# Designing a minibinder for a Moraxella ACT domain-containing protein

The target was an ACT domain-containing protein from Moraxella sp. VT-16-12, possibly a single domain of it.

Target sequence: MMPISDLPTLISSMNPVLNDGVYYFATLTKNIPPTDIIASIYEQEGLSVVISEQTAKQHNLATQFKSAWITLNAHSDLSAIGLTATFAKALSDVGISCNVVAGNHHDHIFVPFDKKELAIQTLLALQQSANSSKHLV

Starting minibinder: SVPVEKENLRQMIEAARRGNPGRLSKDDEAVLDRLEAAIERAPGKEELMVPREDFAHLGRILAAGAQ

All structures and outcomes below were computed, and none was confirmed by experiment.

Trial 1. K45E left predicted binding about the same. Neither lysine nor glutamate at this binder loop position made steady contact with the target, which probably explains why the charge reversal mattered so little. The starting sequence remained the working design.

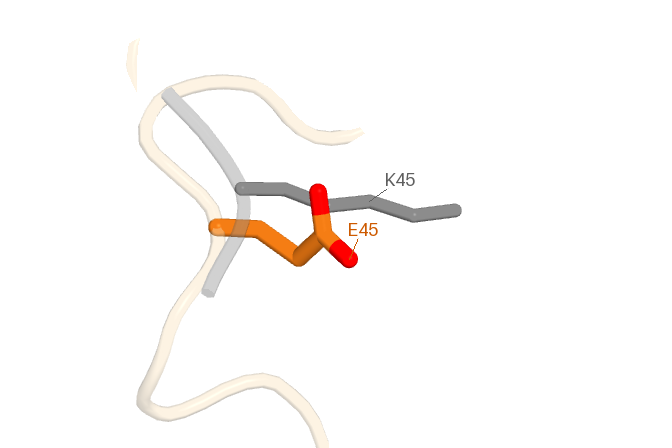
K45E, with the old side chain gray and the new one orange; target residues, blue in these close-ups, are too distant to appear. Only one of the repeated predictions is pictured each time, with dashes for its possible hydrogen bonds; only those that persist from model to model count as bonds in the text.

Trial 2. With N8F, the binder was predicted to bind more weakly. Asn8, in its first helix, had rested against target Leu118 and hydrogen-bonded to target Gln121. The variant could not be placed reliably, but a phenyl ring is bulkier and cannot make that bond, either of which could explain the loss. Asparagine stayed.

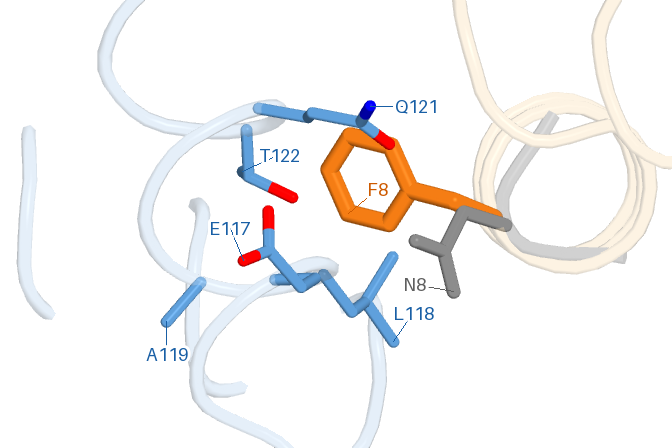
N8F overlaid on the earlier pose, near target Glu117, Leu118, Gln121 and Thr122.

Trial 3. V4S weakened predicted binding and was dropped. Val4, on the binder's first strand, had packed against target Gln121, whereas the serine variant had no dependable pose. Glutamine has methylene groups that a nonpolar neighbor can cover, and small, polar serine was probably ill suited to that role.

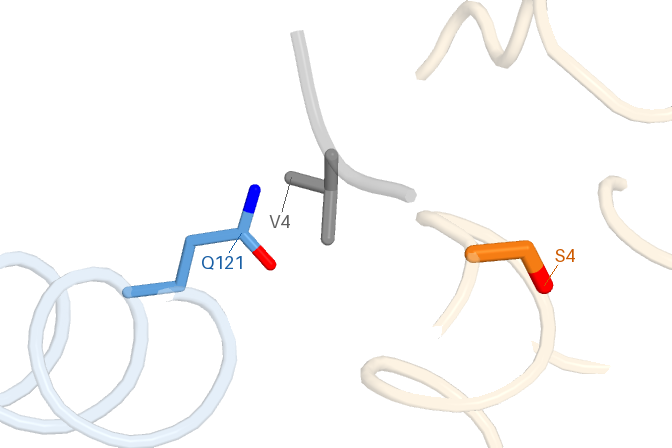
V4S overlaid on the earlier pose, beside target Gln121.

Trial 4. P43A made no appreciable difference to predicted binding and was not kept. Neither residue touched the target consistently, and the binder loop apparently tolerated losing proline's backbone restraint.

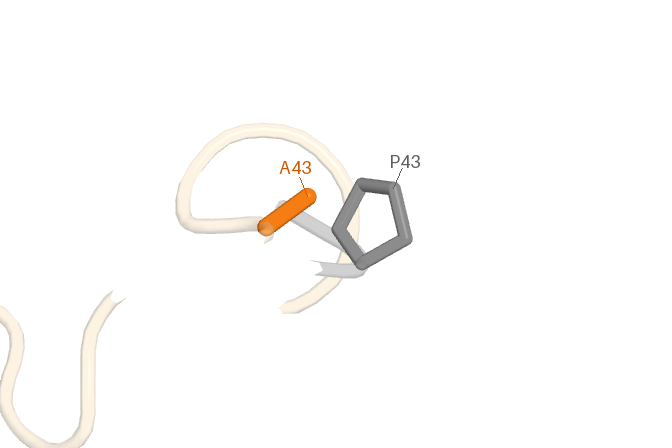
P43A, with no target residue near enough to draw.

Trial 5. The V4Y variant was predicted to bind more weakly. Its placement was uncertain, so nothing showed whether tyrosine preserved valine's contact with target Gln121. A large, rigid ring with a polar tip may have fitted less well than an aliphatic group. Valine was retained.

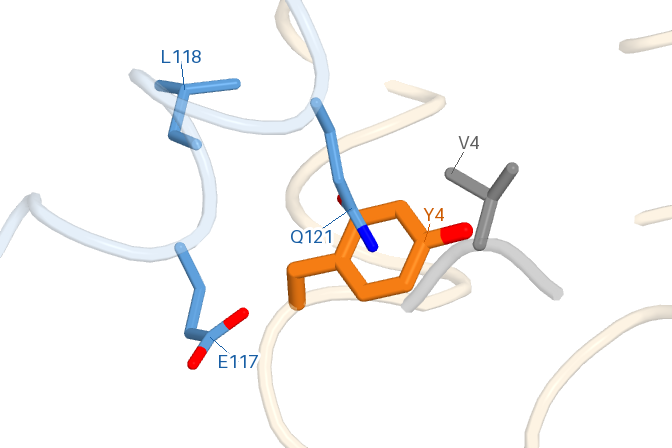
V4Y overlaid on the earlier pose, near target Glu117, Leu118 and Gln121.

Trial 6. N8Q, R52Y and A63S together gave weaker predicted binding and were discarded. Binder Asn8 had engaged target Leu118 and Gln121, while Arg52 and Ala63, in the binder's third helix, had only grazed target Gln128 and Leu126, respectively. Glutamine's extra methylene may have put its amide out of position for the hydrogen bond, but no reliable pose emerged and no replacement could be singled out.

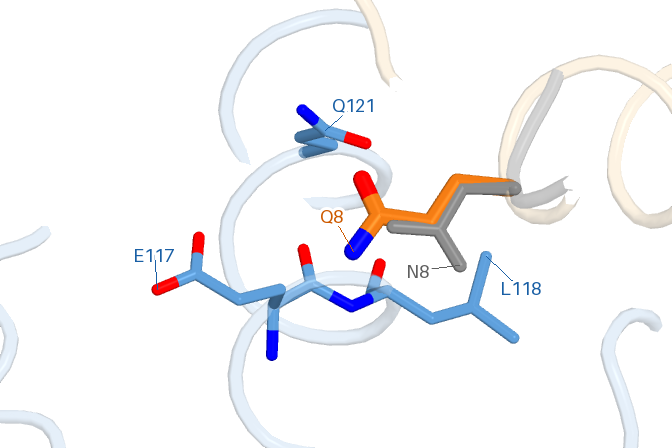
N8Q overlaid on the earlier pose, near target Glu117, Leu118 and Gln121.

Trial 7. After A15I, the binder was predicted to bind more weakly, so alanine stayed. Ala15, in the binder's first helix, had lain against target Asp93 and Val94. The variant's position was unresolved. Where a methyl group already meets the opposing helix, branched isoleucine may simply lack room.

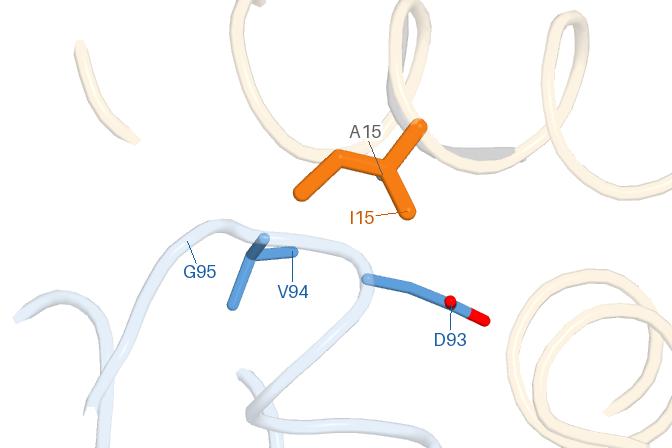
A15I overlaid on the earlier pose, near target Asp93, Val94 and Gly95.

Trial 8. M12T lowered predicted affinity and was set aside. From the binder's first helix, Met12 had reached target Leu118 and Gln121, but the threonine variant yielded no trustworthy arrangement. Threonine is shorter, more polar and less favorable in helices, so it probably could not replace methionine's flexible nonpolar surface.

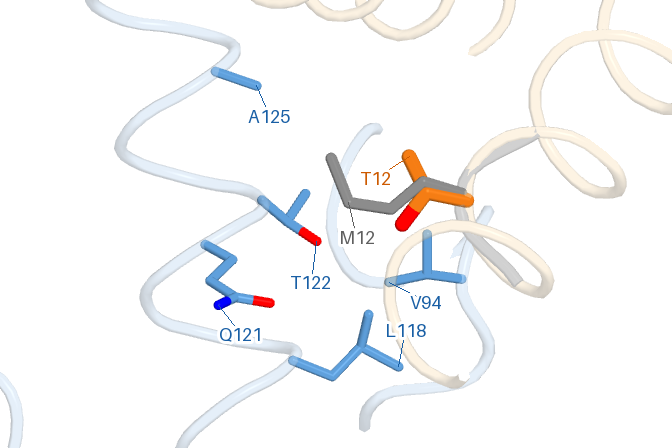
M12T overlaid on the earlier pose, near target Val94, Leu118, Gln121, Thr122 and Ala125.

Trial 9. Predicted binding was essentially unchanged by R60Q. Arg60, in the binder's third helix, had packed against target Ser129, which glutamine only brushed. Neither the closer contact nor the positive charge seemed to contribute much. The working design kept arginine.

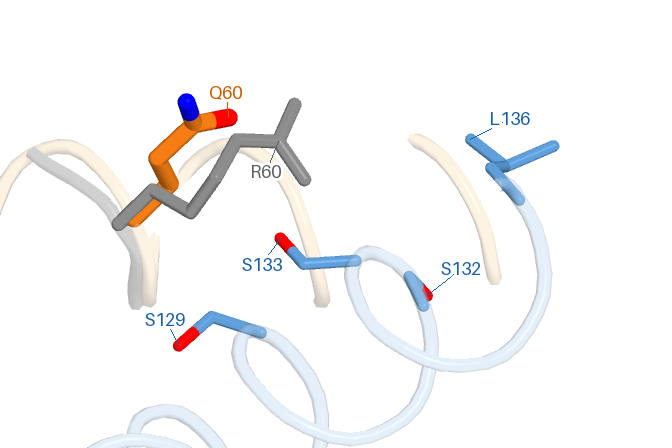
R60Q near target Ser129, Ser132, Ser133 and Leu136.

Trial 10. With V4L, the binder was predicted to bind more tightly, and this became the working design. Leucine packed against target Gln121 just as valine had, so no new partner explained the gain. Its longer reach may have improved the fit. Alongside the serine and tyrosine results, this suggested a preference for a medium-sized aliphatic side chain.

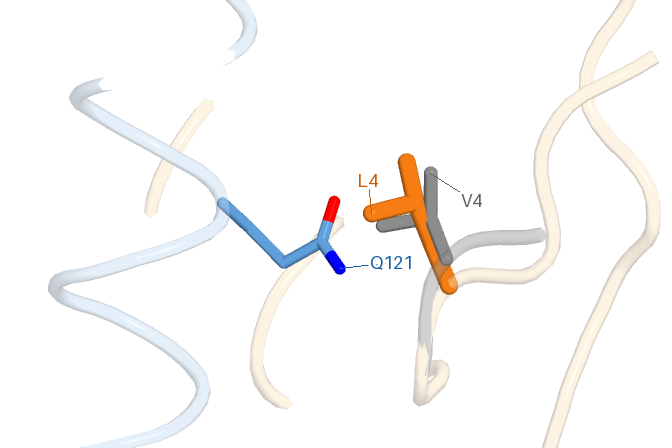
V4L beside target Gln121.

Trial 11. A15M, F55T and A56Y gave a variant predicted to bind far more weakly, and none was kept. Binder Ala15 had met target Asp93 and Val94. In the binder's third helix, Phe55 had covered target Leu124, Ala125 and Gln128, with Ala56 also against that glutamine. Removing the ring while enlarging two closely packed alanines could have caused both a gap and crowding, although the variant had no reliable pose to confirm either.

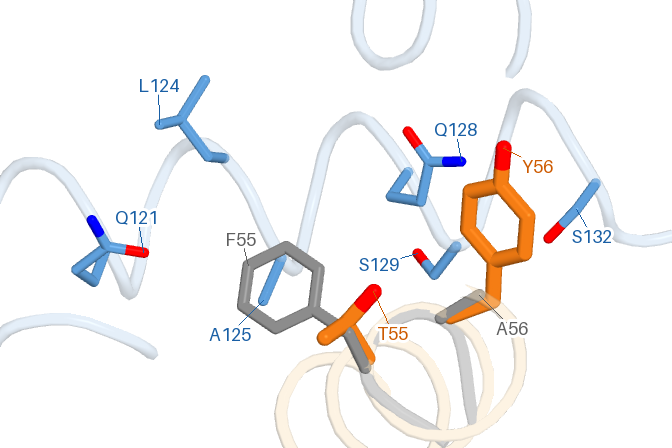
F55T and A56Y overlaid on the earlier pose, near target Leu124, Ala125, Gln128 and Ser129.

Trial 12. Combining A15K, F55W and A63T sharply weakened predicted binding, and the working design stood. The new contacts could not be established. Lysine might have paired with target Asp93, but needed much more space than binder Ala15. Tryptophan enlarged the ring that had fitted against target Leu124, Ala125 and Gln128, and threonine added a hydroxyl where alanine had skimmed target Leu126 and Ser129. Their effects could not be separated.

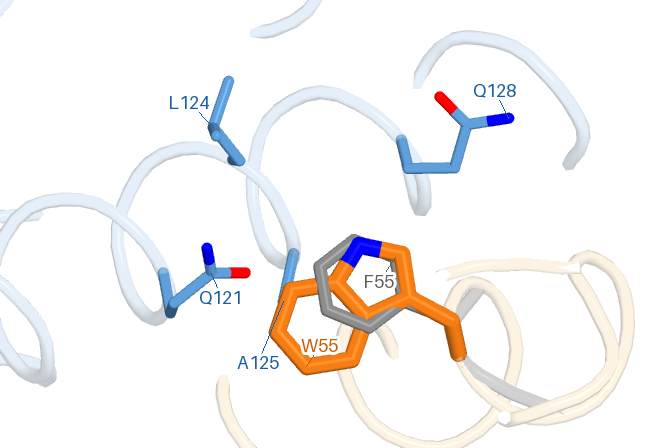
F55W overlaid on the earlier pose, near target Gln121, Leu124, Ala125 and Gln128.

Trial 13. The variant carrying L4E, A15K and L62E was predicted to bind much more weakly and was abandoned. It placed charges at three nonpolar binder positions: Leu4 against target Gln121, Ala15 against target Asp93 and Val94, and third-helix Leu62, in faint contact with target Leu126. Burying charge is costly, which offered a plausible explanation, though the pose was uncertain and no single cause was isolated.

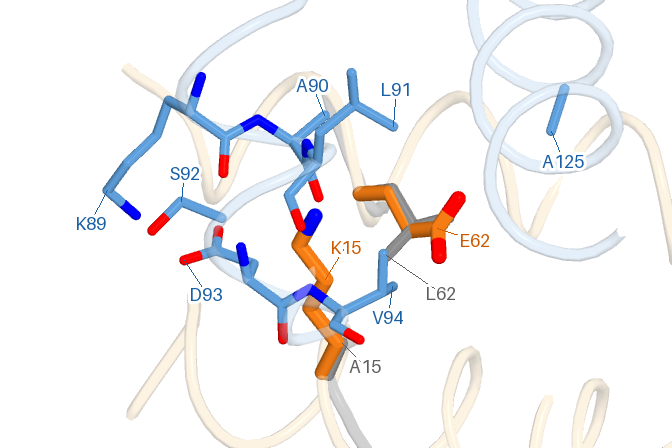
A15K and L62E overlaid on the earlier pose, near target Lys89, Asp93, Val94 and Ala125.

Trial 14. Weaker binding was predicted for F55Q, A63W and A66V, which were not adopted. Glutamine removed the binder's aromatic cover from target Leu124, Ala125 and Gln128. Tryptophan added great bulk where alanine had lightly touched target Leu126 and Ser129, and valine enlarged binder Ala66, which had sat against target Lys89 and Ala90. Without a dependable pose, lost packing could not be distinguished from crowding.

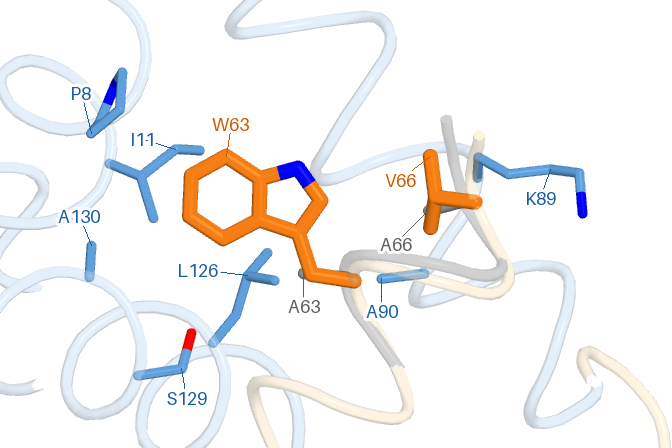
A63W and A66V near target Ile11, Lys89, Ala90, Leu126 and Ser129.

Trial 15. M12T, R52S and A66I greatly reduced predicted affinity, leaving the working design unchanged. The variant could not be positioned with confidence. Losing binder Met12, the partner of target Leu118 and Gln121, had already been unfavorable alone. Shortening binder Arg52, marginally in touch with target Gln128, or pressing isoleucine against target Lys89 and Ala90 may have added to the cost.

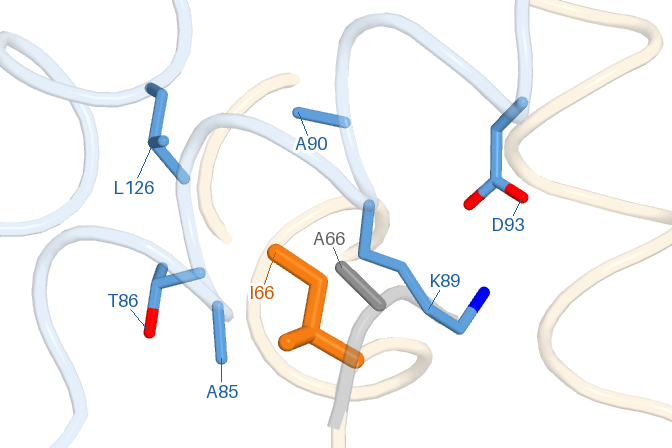
A66I near target Thr86, Lys89, Ala90, Asp93 and Leu126.

Trial 16. With K6P, D33R and P43A, the binder was predicted to bind more tightly, and all three entered the working design. These positions, in the binder's first helix, second helix and a loop, had no steady target contact before or after, so contacts did not explain the result. An effect on the binder's own fold was possible. P43A alone had been neutral earlier, but its part in this combination was unknown.

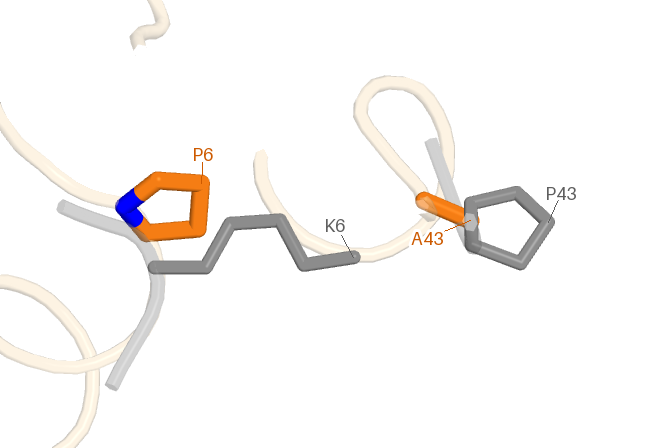
K6P and P43A, with no target residue near enough to draw.

Trial 17. A63L gave a binder predicted to bind far more tightly, and it became the working design. Alanine in the binder's third helix had hardly reached target Leu126 and Ser129, whereas leucine packed against target Leu126 and Ile11. It probably filled a hydrophobic space that alanine had left open. Serine, threonine and tryptophan had been tried here only alongside other replacements, so their individual merits remained unknown.

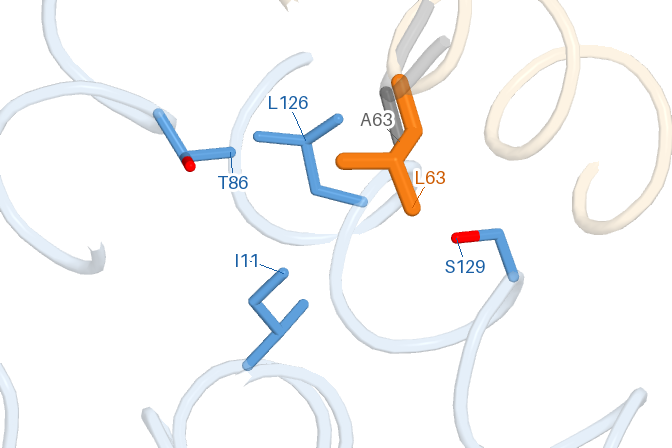
A63L near target Ile11, Thr86, Leu126 and Ser129.

Trial 18. D27E left predicted affinity much as it was and was not carried forward. It preserved the charge at a position in the binder's second helix where neither side chain contacted the target steadily.

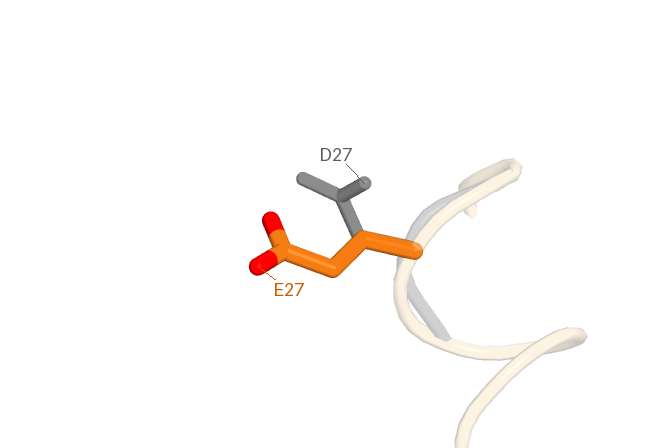
D27E, with no target residue near enough to draw.

The best design overall came from trial 17 and carried V4L, K6P, D33R, P43A and A63L. It had a confidently modelled interface and was predicted to bind far more tightly than the starting minibinder.

Final sequence: SVPLEPENLRQMIEAARRGNPGRLSKDDEAVLRRLEAAIERAAGKEELMVPREDFAHLGRILLAGAQ

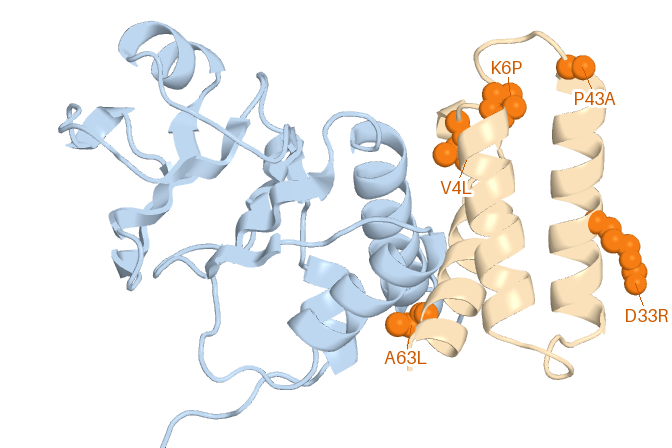
The final complex, with the target pale blue, the binder pale orange and side chains that differ from the start as orange spheres.

For this helical face of the target, the predictions favored nonpolar side chains of well-matched size. The clearest preference was for leucine at binder position 63, against target Ile11 and Leu126. Around target Leu118 and Gln121, they favored leucine at binder position 4, a hydrogen-bonding asparagine at 8 and a long, flexible methionine at 12. Small alanine suited binder position 15, opposite target Asp93 and Val94.

Binder Phe55, covering target Leu124, Ala125 and Gln128, and the closely packed binder Ala56 and Ala66 also appeared worth keeping, although they were changed only in combinations. Binder Gln11 against target Leu118, and binder Arg18, hydrogen-bonded to the backbone of target Asp93, persisted but were never varied.

The predictions disfavored serine or tyrosine at binder position 4, phenylalanine at 8, threonine at 12 and isoleucine at 15. Less directly, they argued against putting charges into the binder's nonpolar contacts or enlarging alanines that already lay snugly against the target.